# Substitutions in a nanobody against a bacterial peptidase domain

The target is a bacterial peptidase S24/S26A/S26B/S26C domain-containing protein.

Target sequence: MLDSALYRGQHLFALRVQGNSMRGAGILDGDLAICTPRQYAQNGEIVVALIHGEEATVKRFFSHSDHVELRPENPDYAVMRYGFDEVLVQGRVVGIQRVMETG

Starting nanobody, numbered sequentially along the chain: QVQLVESGGGVVQPGRSLRLSCAASGFTFEPLSIGWYRQAPGKQRELVASILILIDLTNYADSVKGRFTISRDNSKNTMYLQMNSLKPEDTAVYYCATLLLEEGQFRPYWGQGTQVTVSS

Computed backbone of the complex, before any changes:
Amino acid sequence: MLDSALYRGQHLFALRVQGNSMRGAGILDGDLAICTPRQYAQNGEIVVALIHGEEATVKRFFSHSDHVELRPENPDYAVMRYGFDEVLVQGRVVGIQRVMETG
Amino acid sequence: QVQLVESGGGVVQPGRSLRLSCAASGFTFEPLSIGWYRQAPGKQRELVASILILIDLTNYADSVKGRFTISRDNSKNTMYLQMNSLKPEDTAVYYCATLLLEEGQFRPYWGQGTQVTVSS
Repeated sequence: MLDSALYRGQHLFALRVQGNSMRGAGILDGDLAICTPRQYAQNGEIVVALIHGEEATVKRFFSHSDHVELRPENPDYAVMRYGFDEVLVQGRVVGIQRVMETG
Repeated sequence: QVQLVESGGGVVQPGRSLRLSCAASGFTFEPLSIGWYRQAPGKQRELVASILILIDLTNYADSVKGRFTISRDNSKNTMYLQMNSLKPEDTAVYYCATLLLEEGQFRPYWGQGTQVTVSS
């Protein structure tokens, strides 16, 4: 499944993508997002973030002096803005896997 | 069944310390992250401190840096929040939380909360 040469001993986790907000980045509903654990991101990176300790989202991350923006790659979706204490980055998306449905 | 039980809350004067504990049970595998959140009346729940388990990386809200310390004791399945130099603005219900990754989905689990009141 995963190419070990691409991930060379990194700690990884996988998150099921729900929804279409990242379609312009080639990330589709039902994909497995392959992530490295991170609590920090550079602007423009695609991250998995936890909002208010409850909601997971996959978006492009942008940090400003007084807030964070989580930007979709889909014009039908709005940019989301949060305070620094409302969003916790859990990982950076480093790959996508689409598996055949087994059921 | 994942269960989280907080203890250690109370009423204290400014400048004092409290130590919160969160006993955890019911896990079938290690959480992705653990942490403390707080919610004051009329405000959004906010992060206080967290540990990203896979790489043992801690994070603190700016408002508590240098005063609060998150830690854990894996042998007891317990995490802690040491709160020093408490201020009235720290008054809130404090929740411990764990984030599990189950079948590709984030599954947050929360304790019932413990009240911390800092009053002069």

All structures and binding changes here are computed predictions, not measurements.

## 1. Leu54→Tyr + Leu57→Tyr

If Leu54→Tyr + Leu57→Tyr went into the binder's CDR2 loop, would the complex be more or less stable?

Result: About equally stable, by prediction. Tyr54 keeps the leucine's contact with target Pro37 and also reaches target His11. Tyr57 still lies against target Gln39 but loses a backbone hydrogen bond to it. The gain and loss may cancel, and the starting sequence remains the working design.

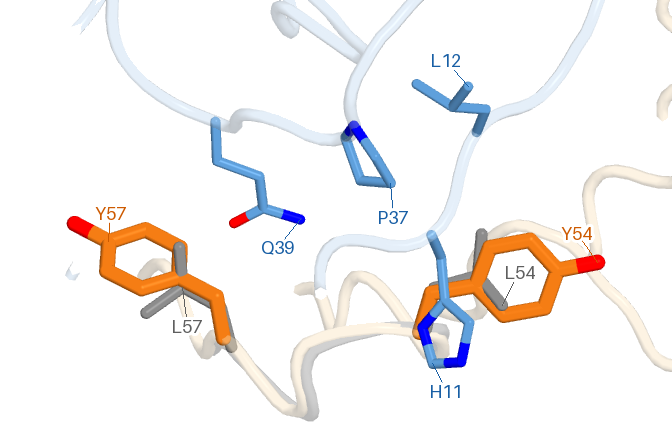
Leu54→Tyr + Leu57→Tyr near target His11, Pro37 and Gln39, with old side chains gray, new ones orange and target residues blue. Here and below, any dashes link polar atoms that lie close in one sampled model; a bond that most other predictions lack is treated as absent in the text.

## 2. Ile51→Ser

Does Ile51→Ser, in CDR2, affect how the nanobody binds?

Result: It seems to: predicted binding weakens sharply. Ile51 only grazes target Gln39, so its contacts do not explain the loss, and the variant cannot be placed reliably on the target. This position usually points into the nanobody core, so serine may remove support from beneath the loop.

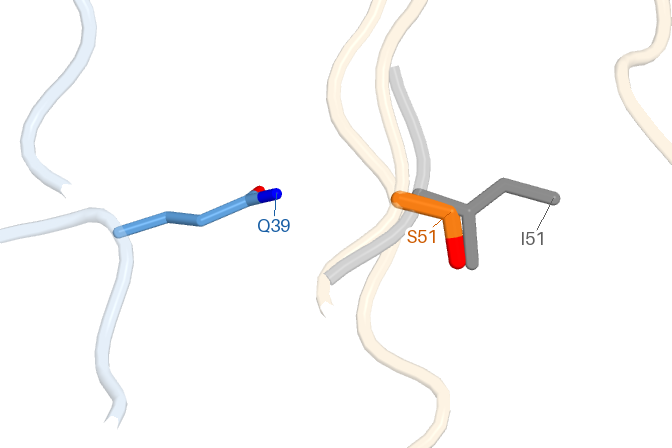
Ile51→Ser beside target Gln39.

## 3. Phe106→Tyr

Is Phe106→Tyr, in CDR3, predicted to improve on the working design?

Result: No, it is a step backward. Phe106 nestles among target Phe13, Leu15, Val48, Ala56 and Gln90, a mostly hydrophobic pocket. Tyrosine adds only a hydroxyl, but burying that group without a hydrogen-bond partner is costly. That explanation is an inference, since the variant's pose is uncertain.

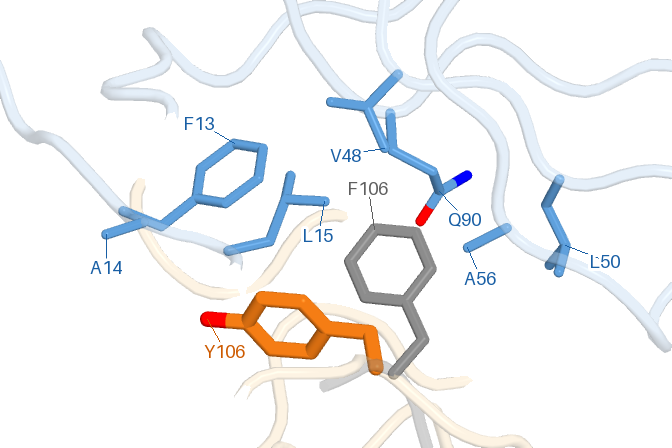
Phe106→Tyr among target Phe13, Leu15, Val48, Ala56 and Gln90.

## 4. Phe106→Asn

Is the CDR3 variant Phe106→Asn worth synthesizing if the goal is tighter binding?

Result: No, it is predicted to bind far worse, and no dependable pose emerges. Asparagine is smaller and more polar than phenylalanine. It probably leaves the space between target Phe13, Leu15 and Val48 partly empty while offering an amide to a greasy surface.

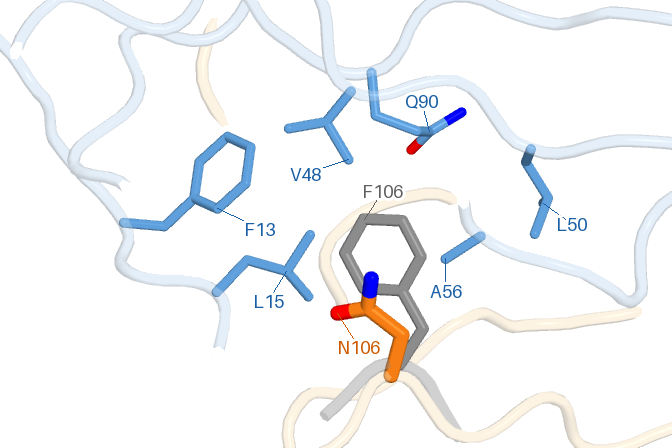
Phe106→Asn overlaid on the earlier design's pose, near target Phe13, Leu15 and Val48.

## 5. Leu32→Met + Pro108→Leu

Would Leu32→Met + Pro108→Leu in the binder make the complex more or less stable?

Result: Less stable, the prediction says, with no clear binding geometry. Binder Leu32 in CDR1 rests on target Phe13, while Pro108 in CDR3 just brushes target Gly53 and Glu54. Methionine is more flexible than leucine, and losing proline frees the backbone. Either could loosen the fit, and their effects cannot be separated here.

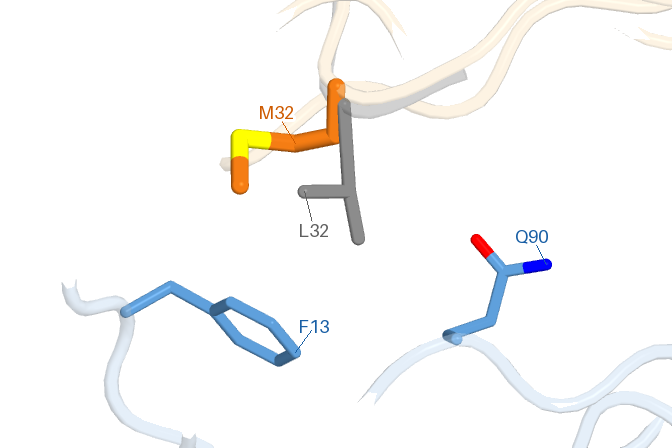
Leu32→Met overlaid on the earlier design's pose, beside target Phe13 and Gln90.

## 6. Leu99→Glu

Does Leu99→Glu, in CDR3, make a difference to binding?

Result: It seems to: computed binding is much weaker. Leu99 lies against target Leu50 and Gln90. The variant has no trustworthy pose, but a carboxylate in that spot would probably have to shed water with no positive partner to repay the cost.

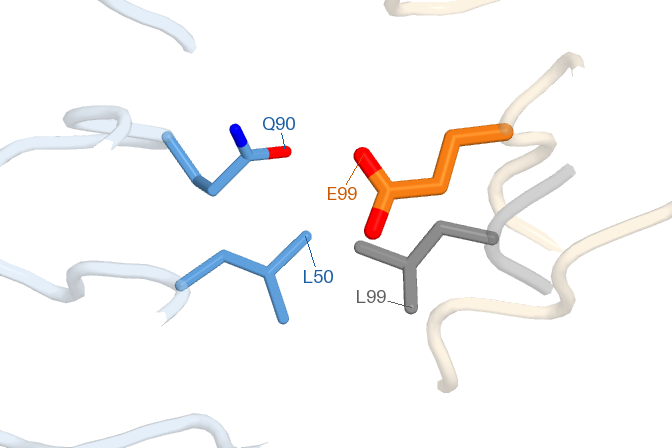
Leu99→Glu beside target Leu50 and Gln90.

## 7. Ser33→Ala + Phe106→Val

Would you expect Ser33→Ala + Phe106→Val to improve on the working design?

Result: No, the prediction is a large step backward, with the binder's placement unresolved. Alanine lacks the hydroxyl with which Ser33, in CDR1, hydrogen-bonds to target Gln90. Valine is hydrophobic but probably too short to fill the pocket that holds Phe106. Both substitutions may contribute.

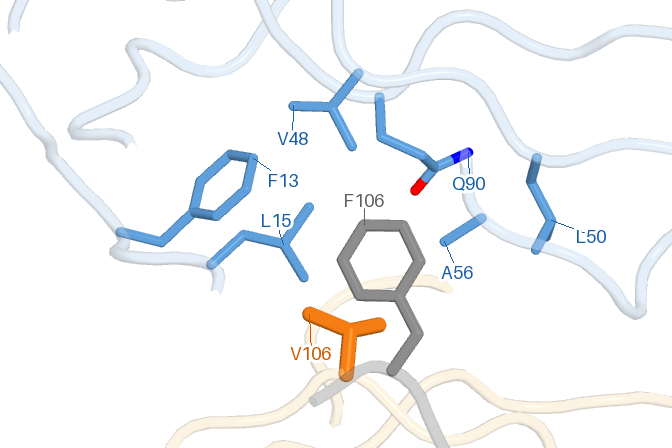
Phe106→Val overlaid on the earlier design's pose, near target Phe13, Leu15, Val48 and Gln90.

## 8. Leu57→Asn + Pro108→Asn

For tighter binding, is Leu57→Asn + Pro108→Asn worth making?

Result: No, it is expected to bind far worse. Leu57 meets target Gln39 through packing and a backbone hydrogen bond, and Pro108 sits at the fringe of target Gly53 and Glu54. The new contacts cannot be read reliably. Both variants lacking Pro108 fare poorly, suggesting that it shapes CDR3, though neither changes it alone.

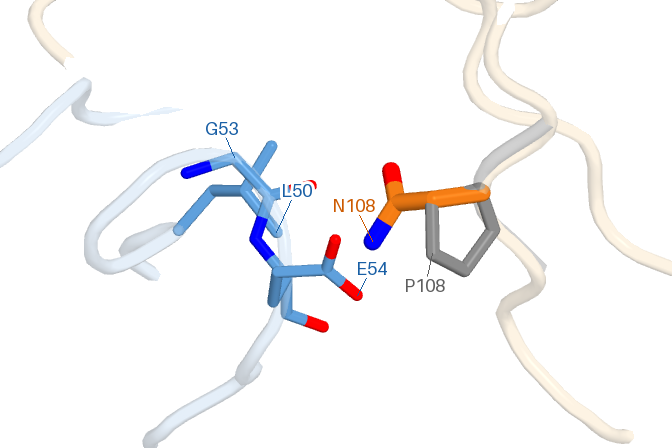
Pro108→Asn overlaid on the earlier design's pose, near target Leu50, Gly53 and Glu54.

## 9. Phe106→Glu

With Phe106→Glu in CDR3, would the complex be more or less stable?

Result: Far less stable, as modelled, and without a settled pose. The substitution takes the aromatic ring away from target Phe13, Leu15 and Val48 and supplies a negative charge instead. Together with tyrosine and asparagine, it suggests that this pocket tolerates polar groups poorly.

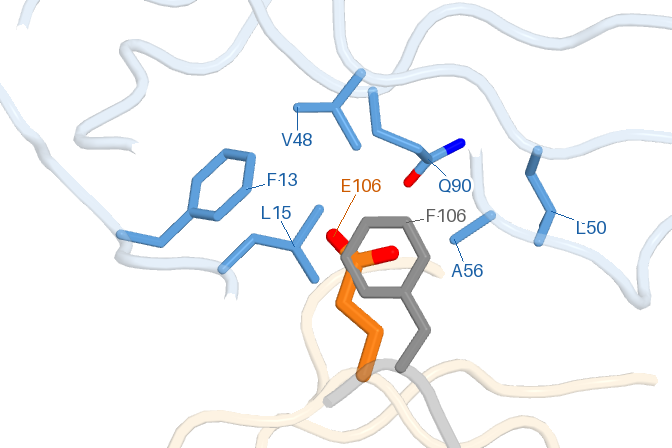
Phe106→Glu overlaid on the earlier design's pose, among target Phe13, Leu15, Val48 and Leu50.

## 10. Gly104→Arg

Does Gly104→Arg, also in CDR3, affect binding?

Result: It seems to: predicted binding drops steeply. Gly104 pairs its backbone with that of target Arg16, on a strand. The variant's geometry is uncertain, but a long, positive side chain might be repelled by Arg16 or sit badly beside the target's nonpolar Ala14 and Leu15.

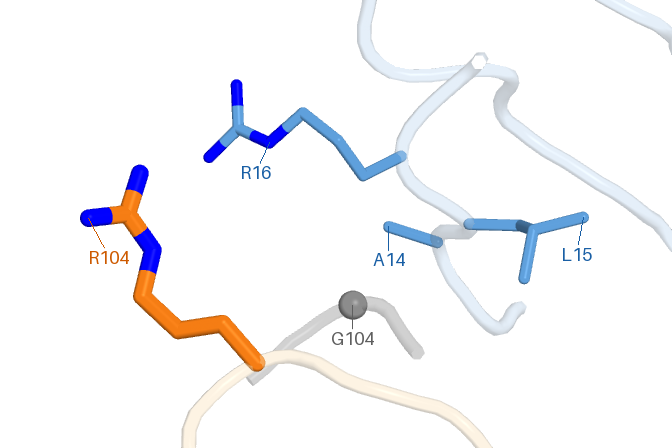
Gly104→Arg overlaid on the earlier design's pose, beside target Ala14, Leu15 and Arg16.

## 11. Leu54→Ser

Is Leu54→Ser, in CDR2, predicted to be an improvement?

Result: Yes, an improvement, and it becomes the working design. Leucine touches target Pro37, whereas serine touches target His11. Both are loop residues, and a small polar side chain may sit more comfortably here. The exchange of contacts does not fully explain the gain.

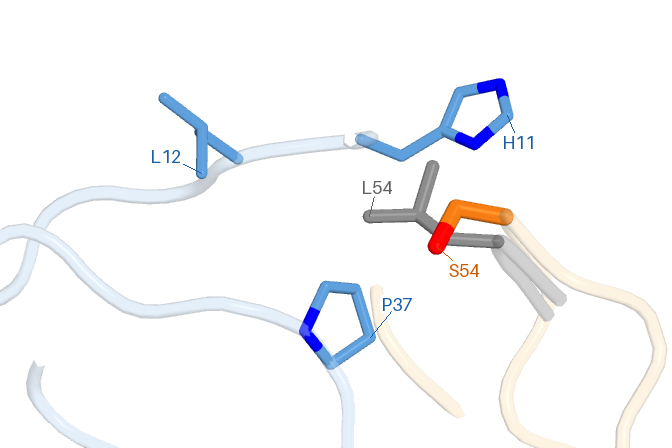
Leu54→Ser near target His11, Leu12 and Pro37.

## 12. Leu52→Phe

Is the CDR2 variant Leu52→Phe worth synthesizing for tighter binding?

Result: No, it is predicted to bind worse. Leu52 lies along target Pro37, Arg38 and Gln39. Phenylalanine keeps Pro37 but trades the others for target Phe13 and Gln90, and binder Ser33 loses its hydrogen bond to Gln90. The larger ring appears to disturb its neighbor's interaction.

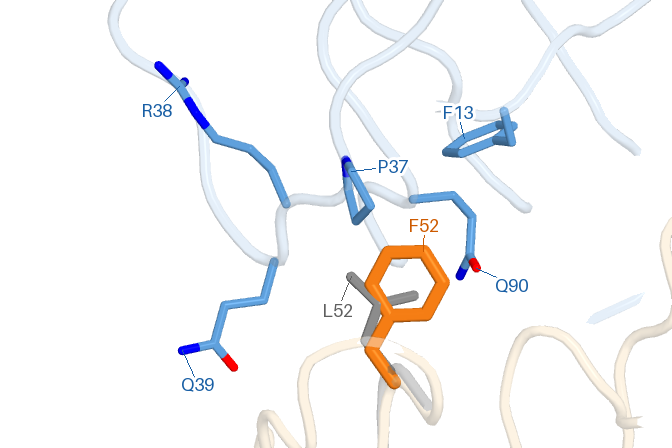
Leu52→Phe among target Phe13, Pro37, Arg38, Gln39 and Gln90.

## 13. Leu57→Ser

If Leu57→Ser went into CDR2, would the complex be more or less stable?

Result: Much more stable, by prediction, so Ser57 joins Ser54 in the working design. With Ser54 present, Leu57 leans on target Gln39 without the backbone hydrogen bond seen at the start. Ser57 restores that bond, and binder Gln44 regains contact with target His52. A smaller side chain may let the loop settle into better hydrogen-bonding geometry.

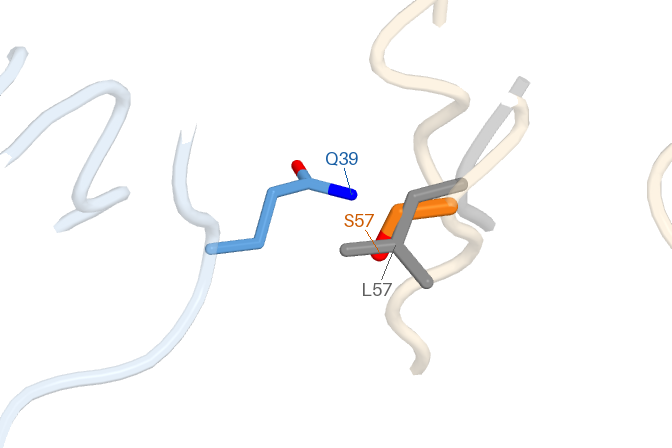
Leu57→Ser beside target Gln39.

## 14. Leu32→Val + Ser33→Glu

Does Leu32→Val + Ser33→Glu, in the binder's CDR1, change binding?

Result: It seems to: modelled binding weakens greatly, and no convincing pose remains. Valine may fall short of target Phe13, which binder Leu32 reaches. Glutamate brings length and charge where Ser33 makes a compact hydrogen bond to target Gln90. Either could be responsible.

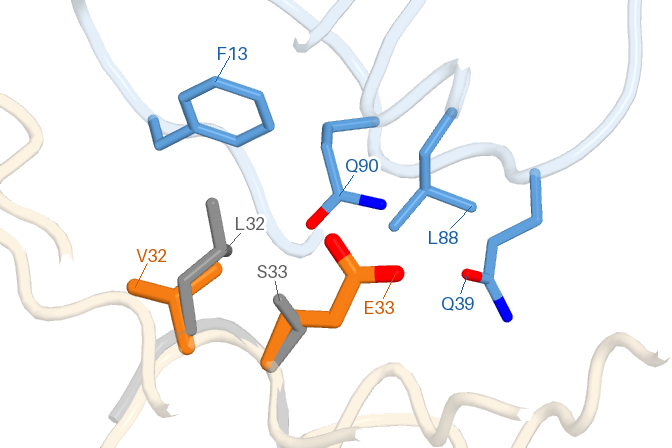
Leu32→Val + Ser33→Glu overlaid on the earlier design's pose, near target Phe13, Gln39, Leu88 and Gln90.

## 15. Ser54→Tyr + Phe106→Ile

Should Ser54→Tyr + Phe106→Ile improve on the working design?

Result: No, it is predicted to be a large step backward. In CDR2, Tyr54 exchanges target His11 for Phe13 and Pro37. In CDR3, Ile106 keeps target Leu15 and Ala56 but loses Phe13, Val48 and Gln90. Binder Gln44 also leaves target His52. An underfilled pocket would fit the other results at position 106, although Tyr54 may share the blame.

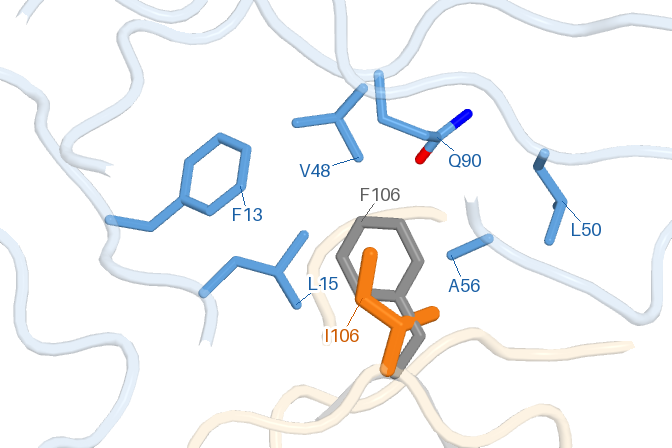
Phe106→Ile among target Phe13, Leu15, Val48, Ala56 and Gln90.

## 16. Leu101→Ile + Gly104→Leu

Is Leu101→Ile + Gly104→Leu, in CDR3, worth making for tighter binding?

Result: Yes, likely worth it: predicted binding improves, and both substitutions enter the working design. Ile101 keeps target Phe13 and adds Leu15. Leu104 preserves the backbone hydrogen bond with target Arg16 while packing against target Ala14, Leu15, Arg16 and Leu32. Broader nonpolar contact plausibly explains the gain, though neither substitution is tested alone. Position 104 evidently has room for a side chain, so arginine's trouble is more likely its charge or length.

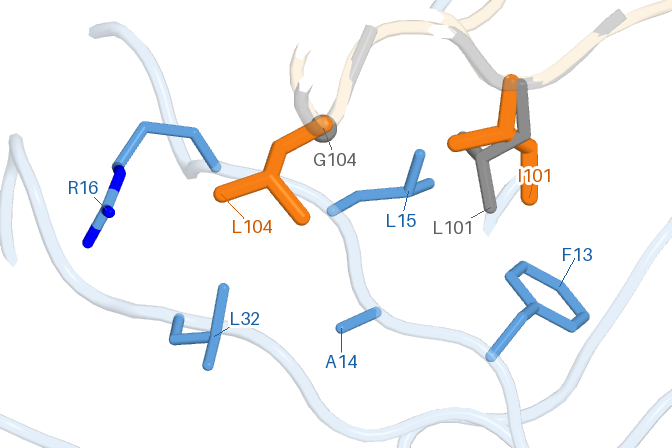
Leu101→Ile + Gly104→Leu beside target Phe13, Ala14, Leu15, Arg16 and Leu32.

## 17. Leu99→Gln

Would Leu99→Gln, in CDR3, leave the complex more or less stable?

Result: Less stable, as computed. Glutamine keeps target Leu50 but loses Gln90. Elsewhere, binder Ser50 leaves target Leu88, and target Gln39 loses its backbone hydrogen bond from Ser57 and its contact with binder Asn59. Binder Leu32, Tyr37 and Asn59 pick up target Gln90, His52 and Leu88 respectively, apparently without making up the difference. As with glutamate, a polar group seems to suit this spot less than leucine.

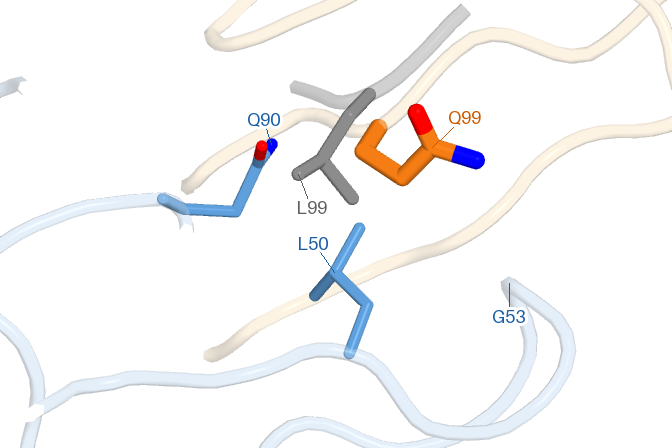
Leu99→Gln near target Leu50, Gly53 and Gln90.

## 18. Leu52→Ser + Leu104→Val

Does Leu52→Ser + Leu104→Val affect how the nanobody binds?

Result: It seems to: predicted binding is far weaker. Val104 retains leucine's partners and backbone hydrogen bond. Ser52 keeps only target Gln39, whereas Leu52 in the working design also covers Pro37, Arg38 and Gln90. Binder Asn59 gains target Leu88, but binder Gln44 and Ser50 lose their packing and Ser57 its backbone hydrogen bond. The contacts point toward position 52 without isolating it.

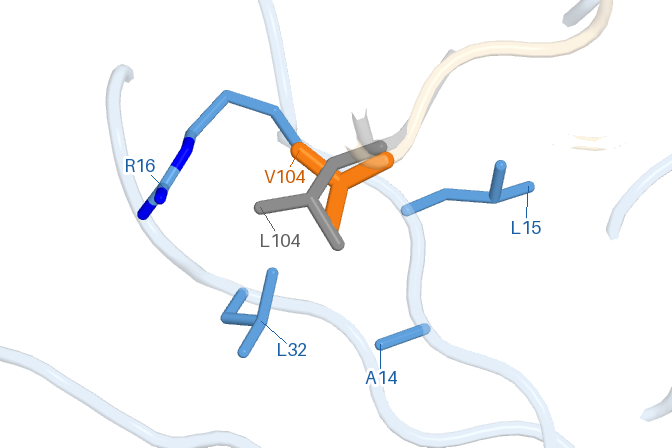
Leu104→Val beside target Ala14, Leu15, Arg16 and Leu32.

## 19. Leu32→Phe + Leu52→Ser

Is a binder carrying Leu32→Phe + Leu52→Ser predicted to improve on the working design?

Result: No, it is a large step backward. Phe32 touches target Phe13 as leucine does, while Ser52 again reaches only target Gln39. Binder Gln44 and Ser54 part from target His52 and His11. Binder Leu47 gains packing with target Asp85, and Ser57 swaps its backbone hydrogen bond to Gln39 for a side-chain one. Ser52, shared with the previous variant, is the likelier cause, though Phe32 may contribute.

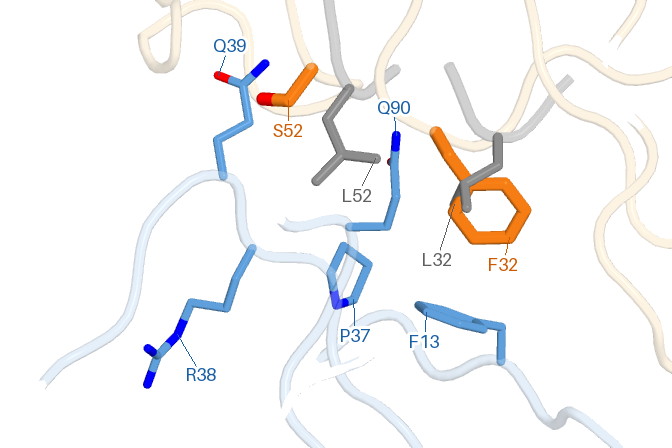
Leu32→Phe + Leu52→Ser near target Phe13, Pro37, Arg38, Gln39 and Gln90.

## What the target wants from a binder

The best design overall carries Leu54→Ser + Leu57→Ser + Leu101→Ile + Gly104→Leu. It is predicted to bind far better than the start, with a confidently modelled interface.

Final sequence: QVQLVESGGGVVQPGRSLRLSCAASGFTFEPLSIGWYRQAPGKQRELVASILISIDSTNYADSVKGRFTISRDNSKNTMYLQMNSLKPEDTAVYYCATLLIEELQFRPYWGQGTQVTVSS

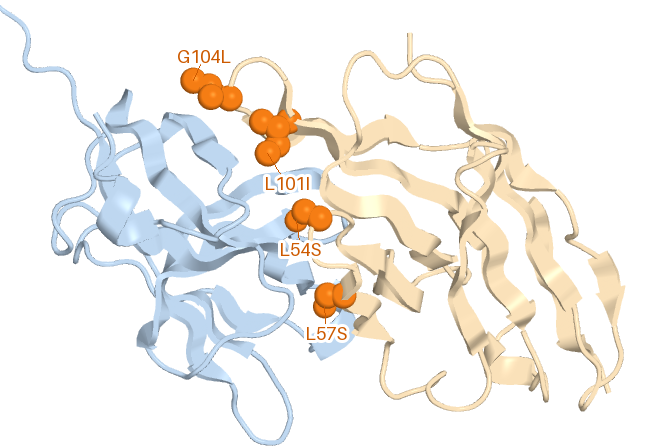
The whole final complex, with the target pale blue, the binder pale orange and side chains that differ from the start as orange spheres.

The predictions favor a hydrophobic CDR3 against the target's strands. Phe106 fills the pocket around target Phe13, Leu15, Val48, Leu50 and Ala56, and every variant replacing it fares worse. Leu99 is preferred over polar alternatives beside target Leu50. Ile101 and Leu104 together extend the nonpolar contact while keeping the backbone pairing with target Arg16.

In CDR2, the predictions favor leucine at 52 along target Pro37 to Gln39, small serines at 54 and 57, and isoleucine at 51, probably for support. Binder Leu32 on target Phe13, Ser33 bonded to target Gln90, and Pro108 also look worth keeping, though that evidence comes from paired substitutions.

The framework contributes contacts that no variant tests directly. Binder Arg45 forms a salt bridge with target Glu54, Trp110 hydrogen-bonds to the same residue, and Leu47 pairs its backbone with target Asp85. Binder Glu46 sits near the like charge of Asp85, a possible liability.

The predictions argue against polar or charged side chains at binder positions 99 and 106, smaller ones at 106, arginine at 104, and phenylalanine or probably serine at 52.